# Redesigning an antibody Fv against a phage RNA polymerase subunit

The binder covers a surface of mixed character on its target, a DNA-directed RNA polymerase II subunit from unclassified Caudoviricetes, the tailed phages. One part is an acidic loop, another is an exposed phenylalanine beside a glycine, and a third is a set of strands rich in arginine. The sequence shown may be one domain of the protein.

Target sequence: MTEQKRKEIRRLEKLHGVKVGERIRLRIQSTLRDEEVDSDGVHEIRGKVYQVYERFVVIKTSFGTHPSYFWSDFEKWRVV

Starting antibody Fv: VH: QVQLQQSGAELARPGASVKLSCKASGYTFTKAIIQWLKQRPGQGLEWIGAINPENGYTKFTQKFKDKATLTADKSSTTAYMQLSSLASEDSAVYYCARLKESNYSMDYWGQGTTLTVSS VL: QAVVTQESALTTSPGETVTLTCRSSTGAVTEWNYVNWVQEKPDHLFTGLIGGTSKRVPGVPARFSGSLIGDKAALIITGAQTEDEAIYFCALDDDGVSVFGGGTKLTVL

A model of the two together, with the target as the first chain:
């Protein structure tokens, strides 16, 4: 990883208030109920911040998937 | 109805391998995690590991990393655990259990498979 | 690796409230441990009760609740019934893997 790329990552981390490798929880509200949504209509994603980009963030989930989220969605769903 | 149907009792010799199965039904197999657990007589539960059937991703307790191999077959909706280099301490009842990612619950369990390792 | 500790046995009576606890050797139990409570009845019948610390599995009676109390996780049975006589296990997420307690045998007399 180049020094230029490392600086860009630090910039994006500061801009969005995250750290690569940070544990995160997302609570995604759904209007539909299914087997993946708990009793209050919420779907949880648990994982770590994997990669940060100008428009979106990639999460590495606890079960080996890599969903990406626009920053506006990430900030809306993030549990502090 | 969610059901996890495990394979029947196994008798094995030391040094052998065994492959246990866990047939899932009543839900979309690729949308939940399958965990594996060990219970020896008079002892609590030990968590062995888990597999994500969607992509084959696995995770193990360190103790079991070299003992257990987990696989899943989407077409038969069946998870498998292979135990290698069997020894007397591997004699136990083995369970599979479903883990729902959305609420992190171990909600449905198989009936267990008894493995006996004897010389 | 954490050692997860539960009471070995508790006795209660029908209608009483009983609290089972779950502690970790490595520190306080938190929401990041995603505590599970699981019931074992005779003939190796396992069912999930609580996941994610406090979320009741659908179909589980409302008398079962989960929470954090001080530095421990707790399973609270409000108004115990005779069919609640069972072994109760807690499980904690420890560095991405689950660790089970030794189980609490609950007797309801």
């Amino acid at each position: 990883m180049t020094e230029q790329k490392r600086k860009e990552i630090r910039r994006l981390e500061k801009l969005h208030g995250v750290k690569v490798g940070e544990r995160i929880r997302l609570r995604i509200q759904s209007t539909l109920r299914d087997e993946e949504v708990d009793s209050d209509g919420v779907h949880e994603i648990r994982g770590k911040v994997y990669q940060v980009y100008e428009r979106f963030v990639v999460i590495k989930t606890s079960f080996g998937t890599h969903p990406s989220y626009f920053w506006s969605d990430f900030e809306k769903w993030r549990v502090v | 109805q969610v059901q996890l149907q495990q394979s029947g009792a196994e008798l094995a010799r030391p040094g052998a391998s065994v492959k246990l199965s866990c047939k899932a039904s009543g839900y979309t197999f690729t949308k939940a995690i399958i965990q594996w657990l060990k219970q020896r007589p008079g002892q609590g539960l030990e968590w062995i590991g888990a597999i994500n059937p969607e992509n084959g991703y696995t995770k193990f307790t360190q103790k079991f990393k070299d003992k257990a191999t987990l696989t899943a077959d989407k077409s038969s909706t069946t998870a498998y655990m292979q135990l290698s280099s069997l020894a007397s301490e591997d004699s136990a009842v083995y369970y599979c259990a479903r883990l729902k990612e959305s609420n992190y619950s171990m909600d449905y369990w198989g009936q267990g498979t008894t493995l006996t390792v004897s010389s | 690796q954490a050692v997860v500790t539960q009471e070995s046995a508790l006795t209660t009576s029908p209608g009483e409230t009983v609290t089972l606890t779950c502690r970790s050797s490595t520190g306080a139990v938190t929401e990041w441990n995603y505590v599970n409570w699981v019931q074992e009845k005779p003939d190796h019948l396992f069912t999930g009760l609580i996941g994610g610390t406090s979320k009741r599995v659908p179909g589980v009676p409302a008398r079962f609740s989960g929470s954090l109390i001080g530095d421990k996780a707790a399973l609270i049975i409000t108004g115990a019934q005779t069919e609640d006589e069972a072994i109760y296990f807690c499980a904690l997420d420890d560095d991405g893997v689950s660790v089970f307690g030794g189980g609490t045998k609950l007797t309801v007399l």

Residues are numbered sequentially along each chain, not by an antibody scheme; HC and LC mark the binder's heavy and light chains. All structures were modelled, and each change in binding reflects how a structure prediction model scored that variant's interface; nothing was measured.

In the starting model, the heavy chain met target Glu35, Glu36 and Asp38 through HC Thr28, HC Lys31 and the third heavy-chain loop, while HC Ile33, HC Tyr57 and HC Leu99 lay against target Phe63. The light chain covered target Arg23, Arg25 and Arg46.

## HC asparagine 52 to serine, with HC lysine 100 to glutamine

This variant looked like a large step backward in the predictions, and the running best stayed as the starting design. The side chain of HC Asn52 had hydrogen-bonded to the backbone of target Phe63, and that of HC Lys100 to the backbone of target Glu35. The model placed neither replacement confidently, so their new contacts are unknown. Losing a positive charge beside an acidic loop may have contributed.

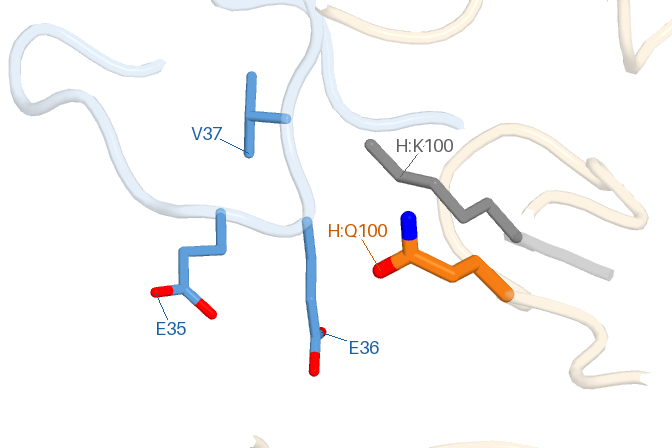
HC lysine 100 to glutamine near target Glu35, Glu36 and Val37, with the old side chain in gray, the new one in orange and target residues in blue. Only one of the repeated predictions is pictured each time, with dashes for its possible hydrogen bonds; the text follows the consensus of the predictions, so the two can differ.

## LC tryptophan 32 to arginine, with LC aspartate 93 to methionine

Carrying both swaps, the binder was predicted to interact with the target more weakly than the running best, which was kept. LC Trp32 had lain across target Arg23, Ile24 and Arg25, and LC Asp93 had formed a salt bridge with target Arg46. The new placements were uncertain. Adding a positive charge and removing a negative one probably suited this arginine-rich surface poorly.

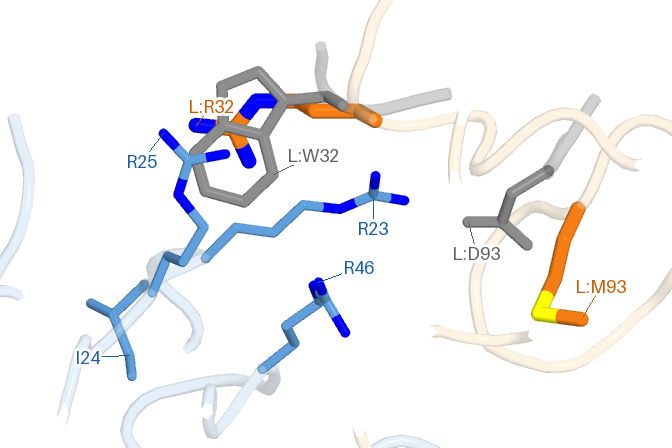
LC tryptophan 32 to arginine and LC aspartate 93 to methionine, with target Arg23, Ile24, Arg25 and Arg46.

## HC tyrosine 57 to leucine, with HC glutamate 101 to glycine

In terms of predicted binding, this pair was a step backward from the running best and was not carried forward. HC Tyr57 had packed against target Phe63 and Gly64, and HC Glu101 against Phe63. Neither new residue was placed with confidence. Glycine has no side chain to cover Phe63, a possible reason for the loss, though the pair alone could not separate the two effects.

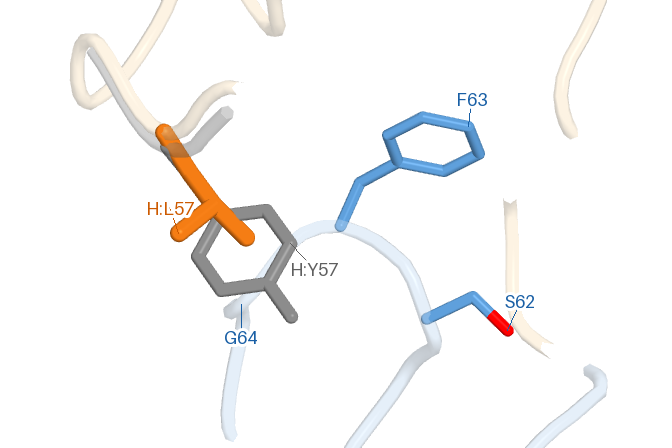
HC tyrosine 57 to leucine, from the paired variant, near target Ser62, Phe63 and Gly64.

## HC tyrosine 57 to leucine

Against the target, this single swap made for an essentially unchanged binder by prediction, and the running best was retained. HC Leu57 still packed on target Phe63 but no longer on Gly64. HC Ala50 and HC Lys59 came into contact with Phe63, while HC Thr28 lost its backbone hydrogen bond to target Glu35. Leucine's nonpolar side chain presumably remained adequate against Phe63. The preceding pair's loss therefore pointed to HC glutamate 101 to glycine, or to the combination.

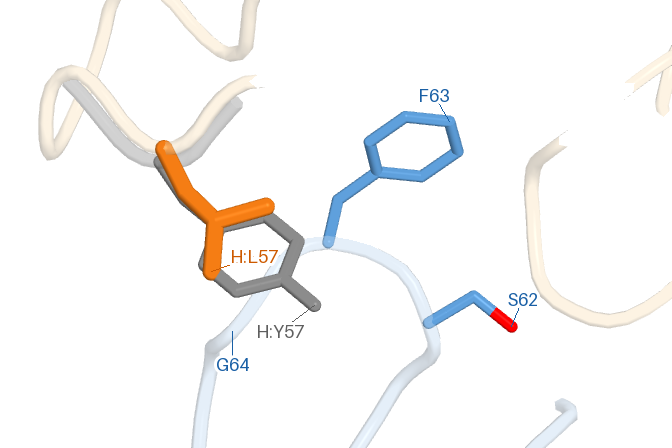
HC tyrosine 57 to leucine, tested alone, near target Ser62, Phe63 and Gly64.

## HC serine 102 to phenylalanine

With this swap, predicted binding appeared unaffected, and the running best did not change. The side chain of HC Ser102 had hydrogen-bonded to the backbone of target Glu36. HC Phe102 instead packed on target Glu36, Val37 and His43, with a backbone-to-backbone hydrogen bond to Glu44. HC Lys31 gained a salt bridge with Glu36, but HC Thr28 lost its backbone hydrogen bond to Glu35. The gains and losses may simply have offset each other.

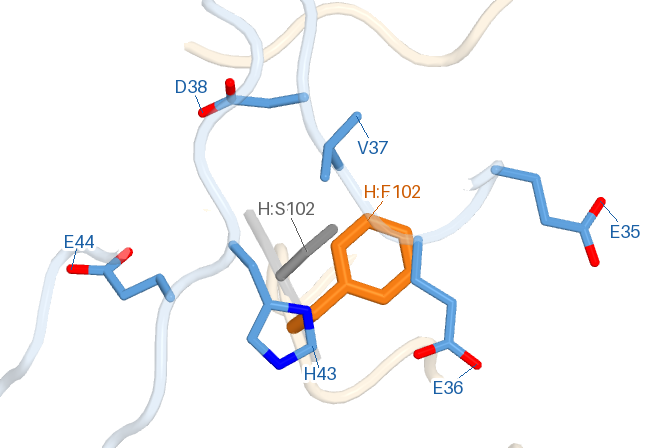
HC serine 102 to phenylalanine among target Glu35, Glu36, Val37, Asp38, His43 and Glu44.

## HC alanine 32 to phenylalanine

This variant looked like an improvement in the predictions and became the running best. HC Ala32 had made no steady contact, whereas HC Phe32 packed against target Glu35 and Glu36. Nearby, HC Lys31 formed a salt bridge with target Asp34, and HC Lys100 exchanged its hydrogen bond to the Glu35 backbone for a salt bridge with Asp38. The larger aromatic side chain probably helped by filling space that alanine had left open.

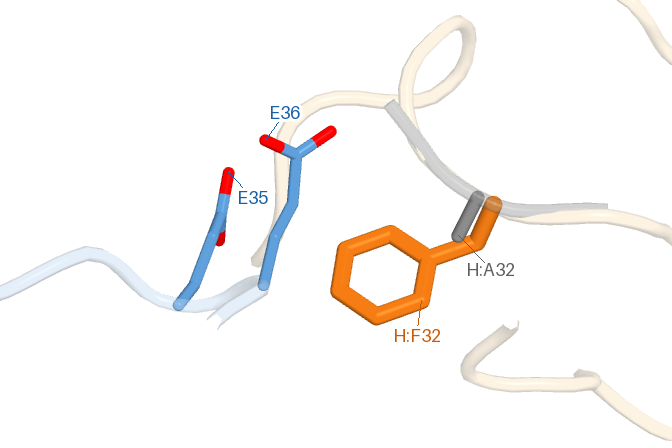
HC alanine 32 to phenylalanine against target Glu35 and Glu36.

## HC lysine 100 to arginine, with LC valine 57 to isoleucine

Carrying these swaps, the binder was modelled as interacting more strongly with the target than the running best had, and both were carried forward. HC Lys100 had packed on target Glu36 and Val37 and paired with Asp38. The side chain of HC Arg100 hydrogen-bonded to the backbones of Glu35 and Glu36 and packed on Glu36, without the Asp38 salt bridge. Arginine's charged group can form several hydrogen bonds at once, which may have helped. LC residue 57 made no steady contact before or after, so its contribution remained unclear.

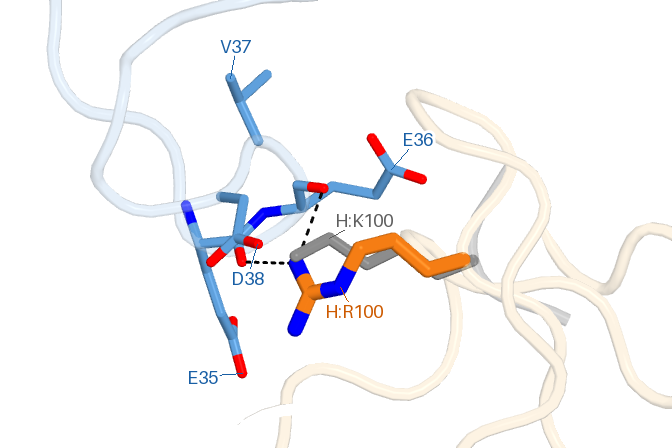
HC lysine 100 to arginine near target Glu35, Glu36, Val37 and Asp38.

## HC phenylalanine 32 to tyrosine

In terms of predicted binding, this swap was a large step backward from the running best, which kept its phenylalanine. HC Tyr32 gained a hydrogen bond to target Glu35 but no longer packed on Glu36. HC Thr28 lost its hydrogen bonds to Glu35, and HC Lys31 its salt bridge with Asp34. The added polar hydroxyl probably disturbed this neighborhood more than its new bond repaid.

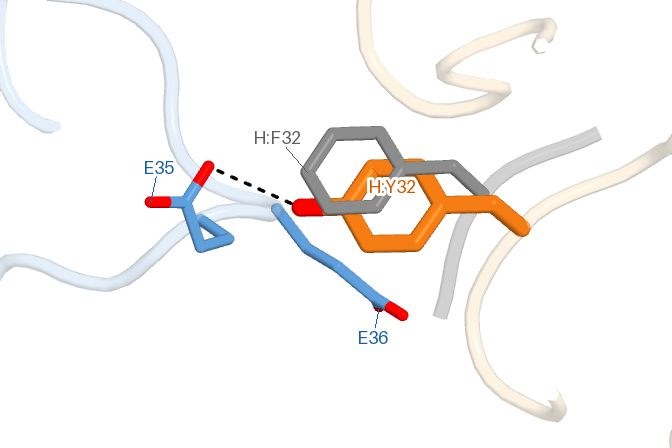
HC phenylalanine 32 to tyrosine against target Glu35 and Glu36.

## HC asparagine 55 to leucine, with HC asparagine 103 to serine

Against the target, this pair made for a better binder by prediction and became the running best. The side chain of HC Asn55 had hydrogen-bonded to the backbone of target Gly64; HC Leu55 packed on Gly64 and Thr65 instead. HC residue 103 made only marginal contact either way, near Asp38 and, as serine, also Arg46. HC Arg100 regained a salt bridge with Asp38, a plausible source of the gain, but neither swap could be credited separately.

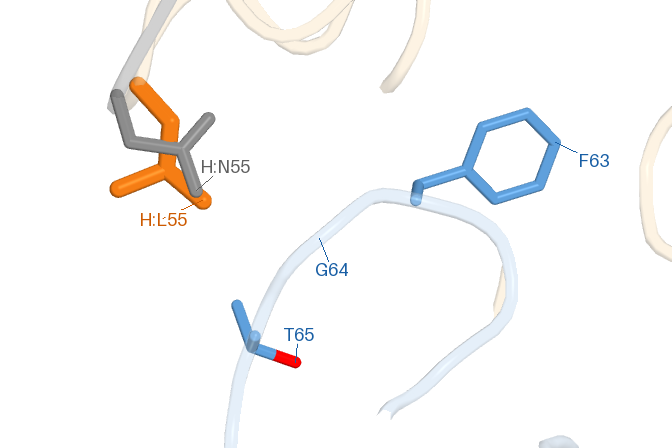
HC asparagine 55 to leucine near target Phe63, Gly64 and Thr65.

## HC tyrosine 57 to arginine, with HC serine 103 to histidine and LC lysine 55 to glutamate

With these three swaps, predicted binding appeared greatly diminished, and the running best was unchanged. HC Arg57 still packed on target Phe63 and Gly64 but sat near the like-charged Lys60. HC His103 gained contact with Glu44. LC Lys55 had paired with target Asp38 and Asp40, and LC Glu55 made no steady contact. Misplaced charge at HC 57 and LC 55 was a likely contributor, though the swaps were not separated.

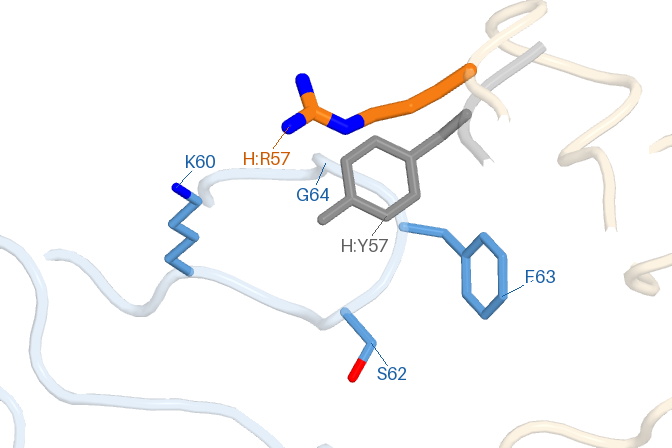
HC tyrosine 57 to arginine near target Lys60, Ser62, Phe63 and Gly64.

## HC phenylalanine 32 to serine, with LC tyrosine 34 to phenylalanine

This variant looked like a large step backward in the predictions, so neither swap was kept. HC Ser32 lost the packing on target Glu35 and Glu36, and backbone hydrogen bonds from HC Glu101 and HC Ser102 to Glu36 disappeared too. LC Phe34 still packed on target Arg25 and Arg46 but lost the hydrogen bond to Arg25. Serine was probably too small to replace the aromatic ring, though LC Phe34 may have shared in the loss.

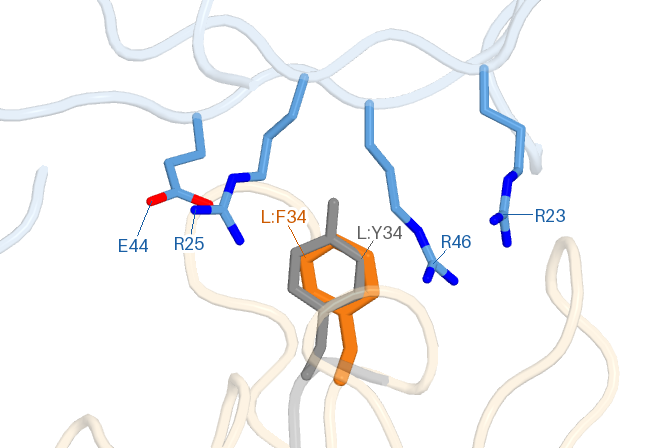
LC tyrosine 34 to phenylalanine, paired with HC serine 32, near target Arg23, Arg25, Glu44 and Arg46.

## HC phenylalanine 32 to histidine, with HC leucine 99 to tyrosine and LC tyrosine 34 to phenylalanine

Carrying these swaps, the binder was predicted to interact with the target far more weakly than the running best, which stood. HC His32 hydrogen-bonded to target Glu36 but lost the packing on Glu35 and Glu36. HC Tyr99 kept its contact with Phe63 and added a hydrogen bond to Arg46, while LC Phe34 again lost its bond to Arg25. HC Thr28 and HC Lys31 also lost their polar contacts with Glu35 and Asp34. A polar ring at HC 32 may have been a poor substitute for phenylalanine, but the three effects remained entangled.

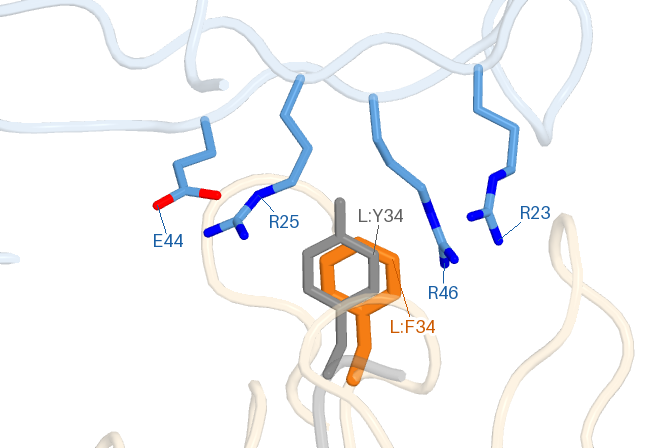
LC tyrosine 34 to phenylalanine, combined with HC histidine 32 and HC tyrosine 99, near target Arg23, Arg25, Glu44 and Arg46.

## HC asparagine 52 to glycine, with HC arginine 100 to glutamate and LC aspartate 95 to glutamate

In terms of predicted binding, this trio was a large step backward from the running best and was set aside. HC Asn52 had bonded to the Phe63 backbone, HC Arg100 had held target Glu35, Glu36 and Asp38, and LC Asp95 had paired with Lys48 and hydrogen-bonded to Ser62. None of the replacements was placed confidently. Charge repulsion between HC Glu100 and the acidic loop was a likely factor, but not an isolated one.

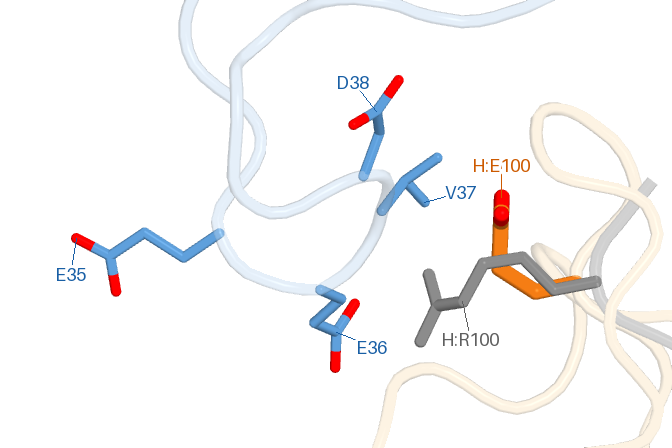
HC arginine 100 to glutamate near target Glu35, Glu36, Val37 and Asp38.

## HC leucine 55 to asparagine, with HC tyrosine 104 to valine and LC aspartate 95 to tyrosine

Against the target, this trio made for a better binder by prediction, and all three swaps entered the running best. HC Asn55 restored the side-chain hydrogen bond to the Gly64 backbone. HC Val104 kept contact with target Arg46 but not Phe63. LC Tyr95 gave up the Lys48 salt bridge, packed on Arg23, Arg25, Arg46 and Gly47, and made a backbone hydrogen bond to Ser62. That broad aromatic contact with arginines may have driven the gain, although the swaps were never separated.

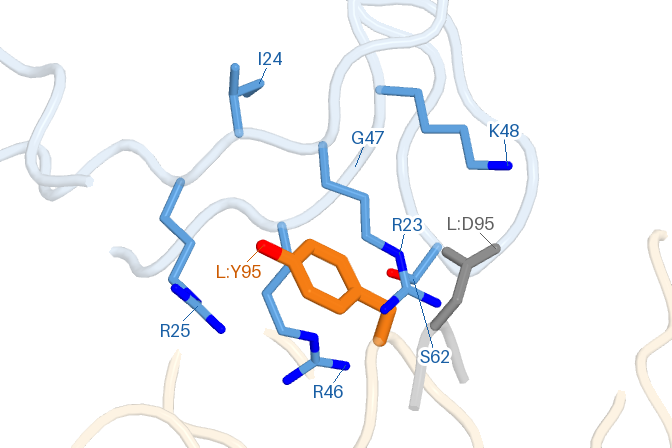
LC aspartate 95 to tyrosine among target Arg23, Ile24, Arg25, Arg46, Gly47, Lys48 and Ser62.

## HC glutamate 101 to leucine, with HC serine 102 to asparagine

With this pair, predicted binding appeared greatly diminished, and the running best was retained. HC Leu101 still packed on target Phe63, and HC Asn102 kept its side-chain hydrogen bonds to Glu36. However, both residues lost backbone hydrogen bonds to Glu36, and HC Lys31 lost its contacts with Asp34 and Glu36. The larger side chains may have shifted the loop, but the two effects could not be divided.

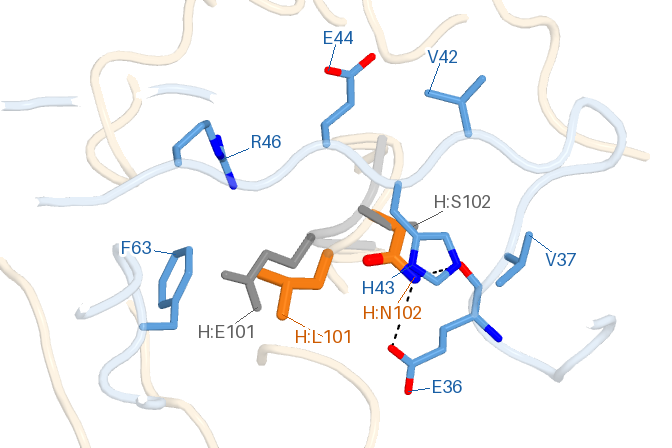
HC glutamate 101 to leucine and HC serine 102 to asparagine near target Glu36, Val37, Val42, His43, Glu44, Arg46 and Phe63.

## The final design

The overall best was the variant that introduced HC Asn55, HC Val104 and LC Tyr95. It was predicted to bind far better than the starting design. It differed from the start by HC Phe32, HC Arg100, HC Ser103, HC Val104, LC Ile57 and LC Tyr95; HC 55 had returned to its original asparagine.

Final antibody Fv: VH: QVQLQQSGAELARPGASVKLSCKASGYTFTKFIIQWLKQRPGQGLEWIGAINPENGYTKFTQKFKDKATLTADKSSTTAYMQLSSLASEDSAVYYCARLRESSVSMDYWGQGTTLTVSS VL: QAVVTQESALTTSPGETVTLTCRSSTGAVTEWNYVNWVQEKPDHLFTGLIGGTSKRIPGVPARFSGSLIGDKAALIITGAQTEDEAIYFCALDDYGVSVFGGGTKLTVL

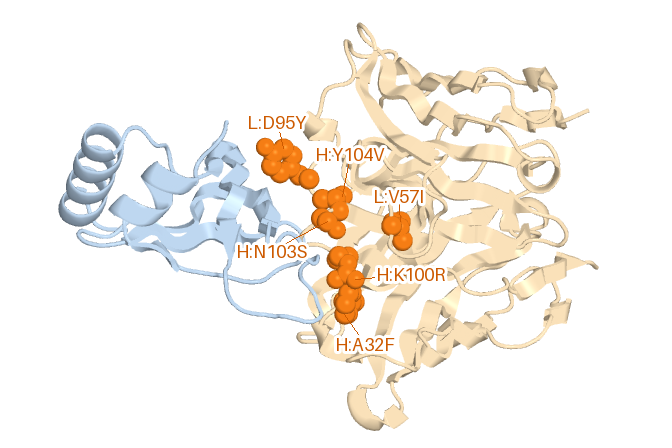
The whole final complex, with the target in pale blue, the binder in pale orange and side chains that differ from the start as orange spheres.

## What this target wants from a binder

The predictions favored a positively charged side chain at HC 100, facing target Glu35, Glu36 and Asp38. Arginine appeared in an improved variant, while glutamine and glutamate appeared only in losing combinations. Beside it, HC 32 favored phenylalanine: alanine was weaker and tyrosine far weaker when compared directly, and serine and histidine fell in losing combinations.

Around target Phe63 and Gly64, HC 57 tolerated tyrosine or leucine, whereas arginine, close to Lys60, appeared only in a losing combination. Asparagine at HC 52 was the safer choice, since serine and glycine both accompanied losses. HC 55 remained unsettled, as leucine and asparagine each arrived with a gain. HC Glu101 and HC Ser102 were best left alone, although phenylalanine at HC 102 was neutral in the starting background.

On the arginine-rich strands, the predictions favored aromatic residues at LC 32 and LC 95 and an acid at LC 93, with the evidence coming from combined swaps. LC Tyr34 was likewise best kept, and lysine suited LC 55 near Asp38 and Asp40. Above all, the predictions advised against placing acids toward the acidic loop or adding positive charge beside the target's own basic residues.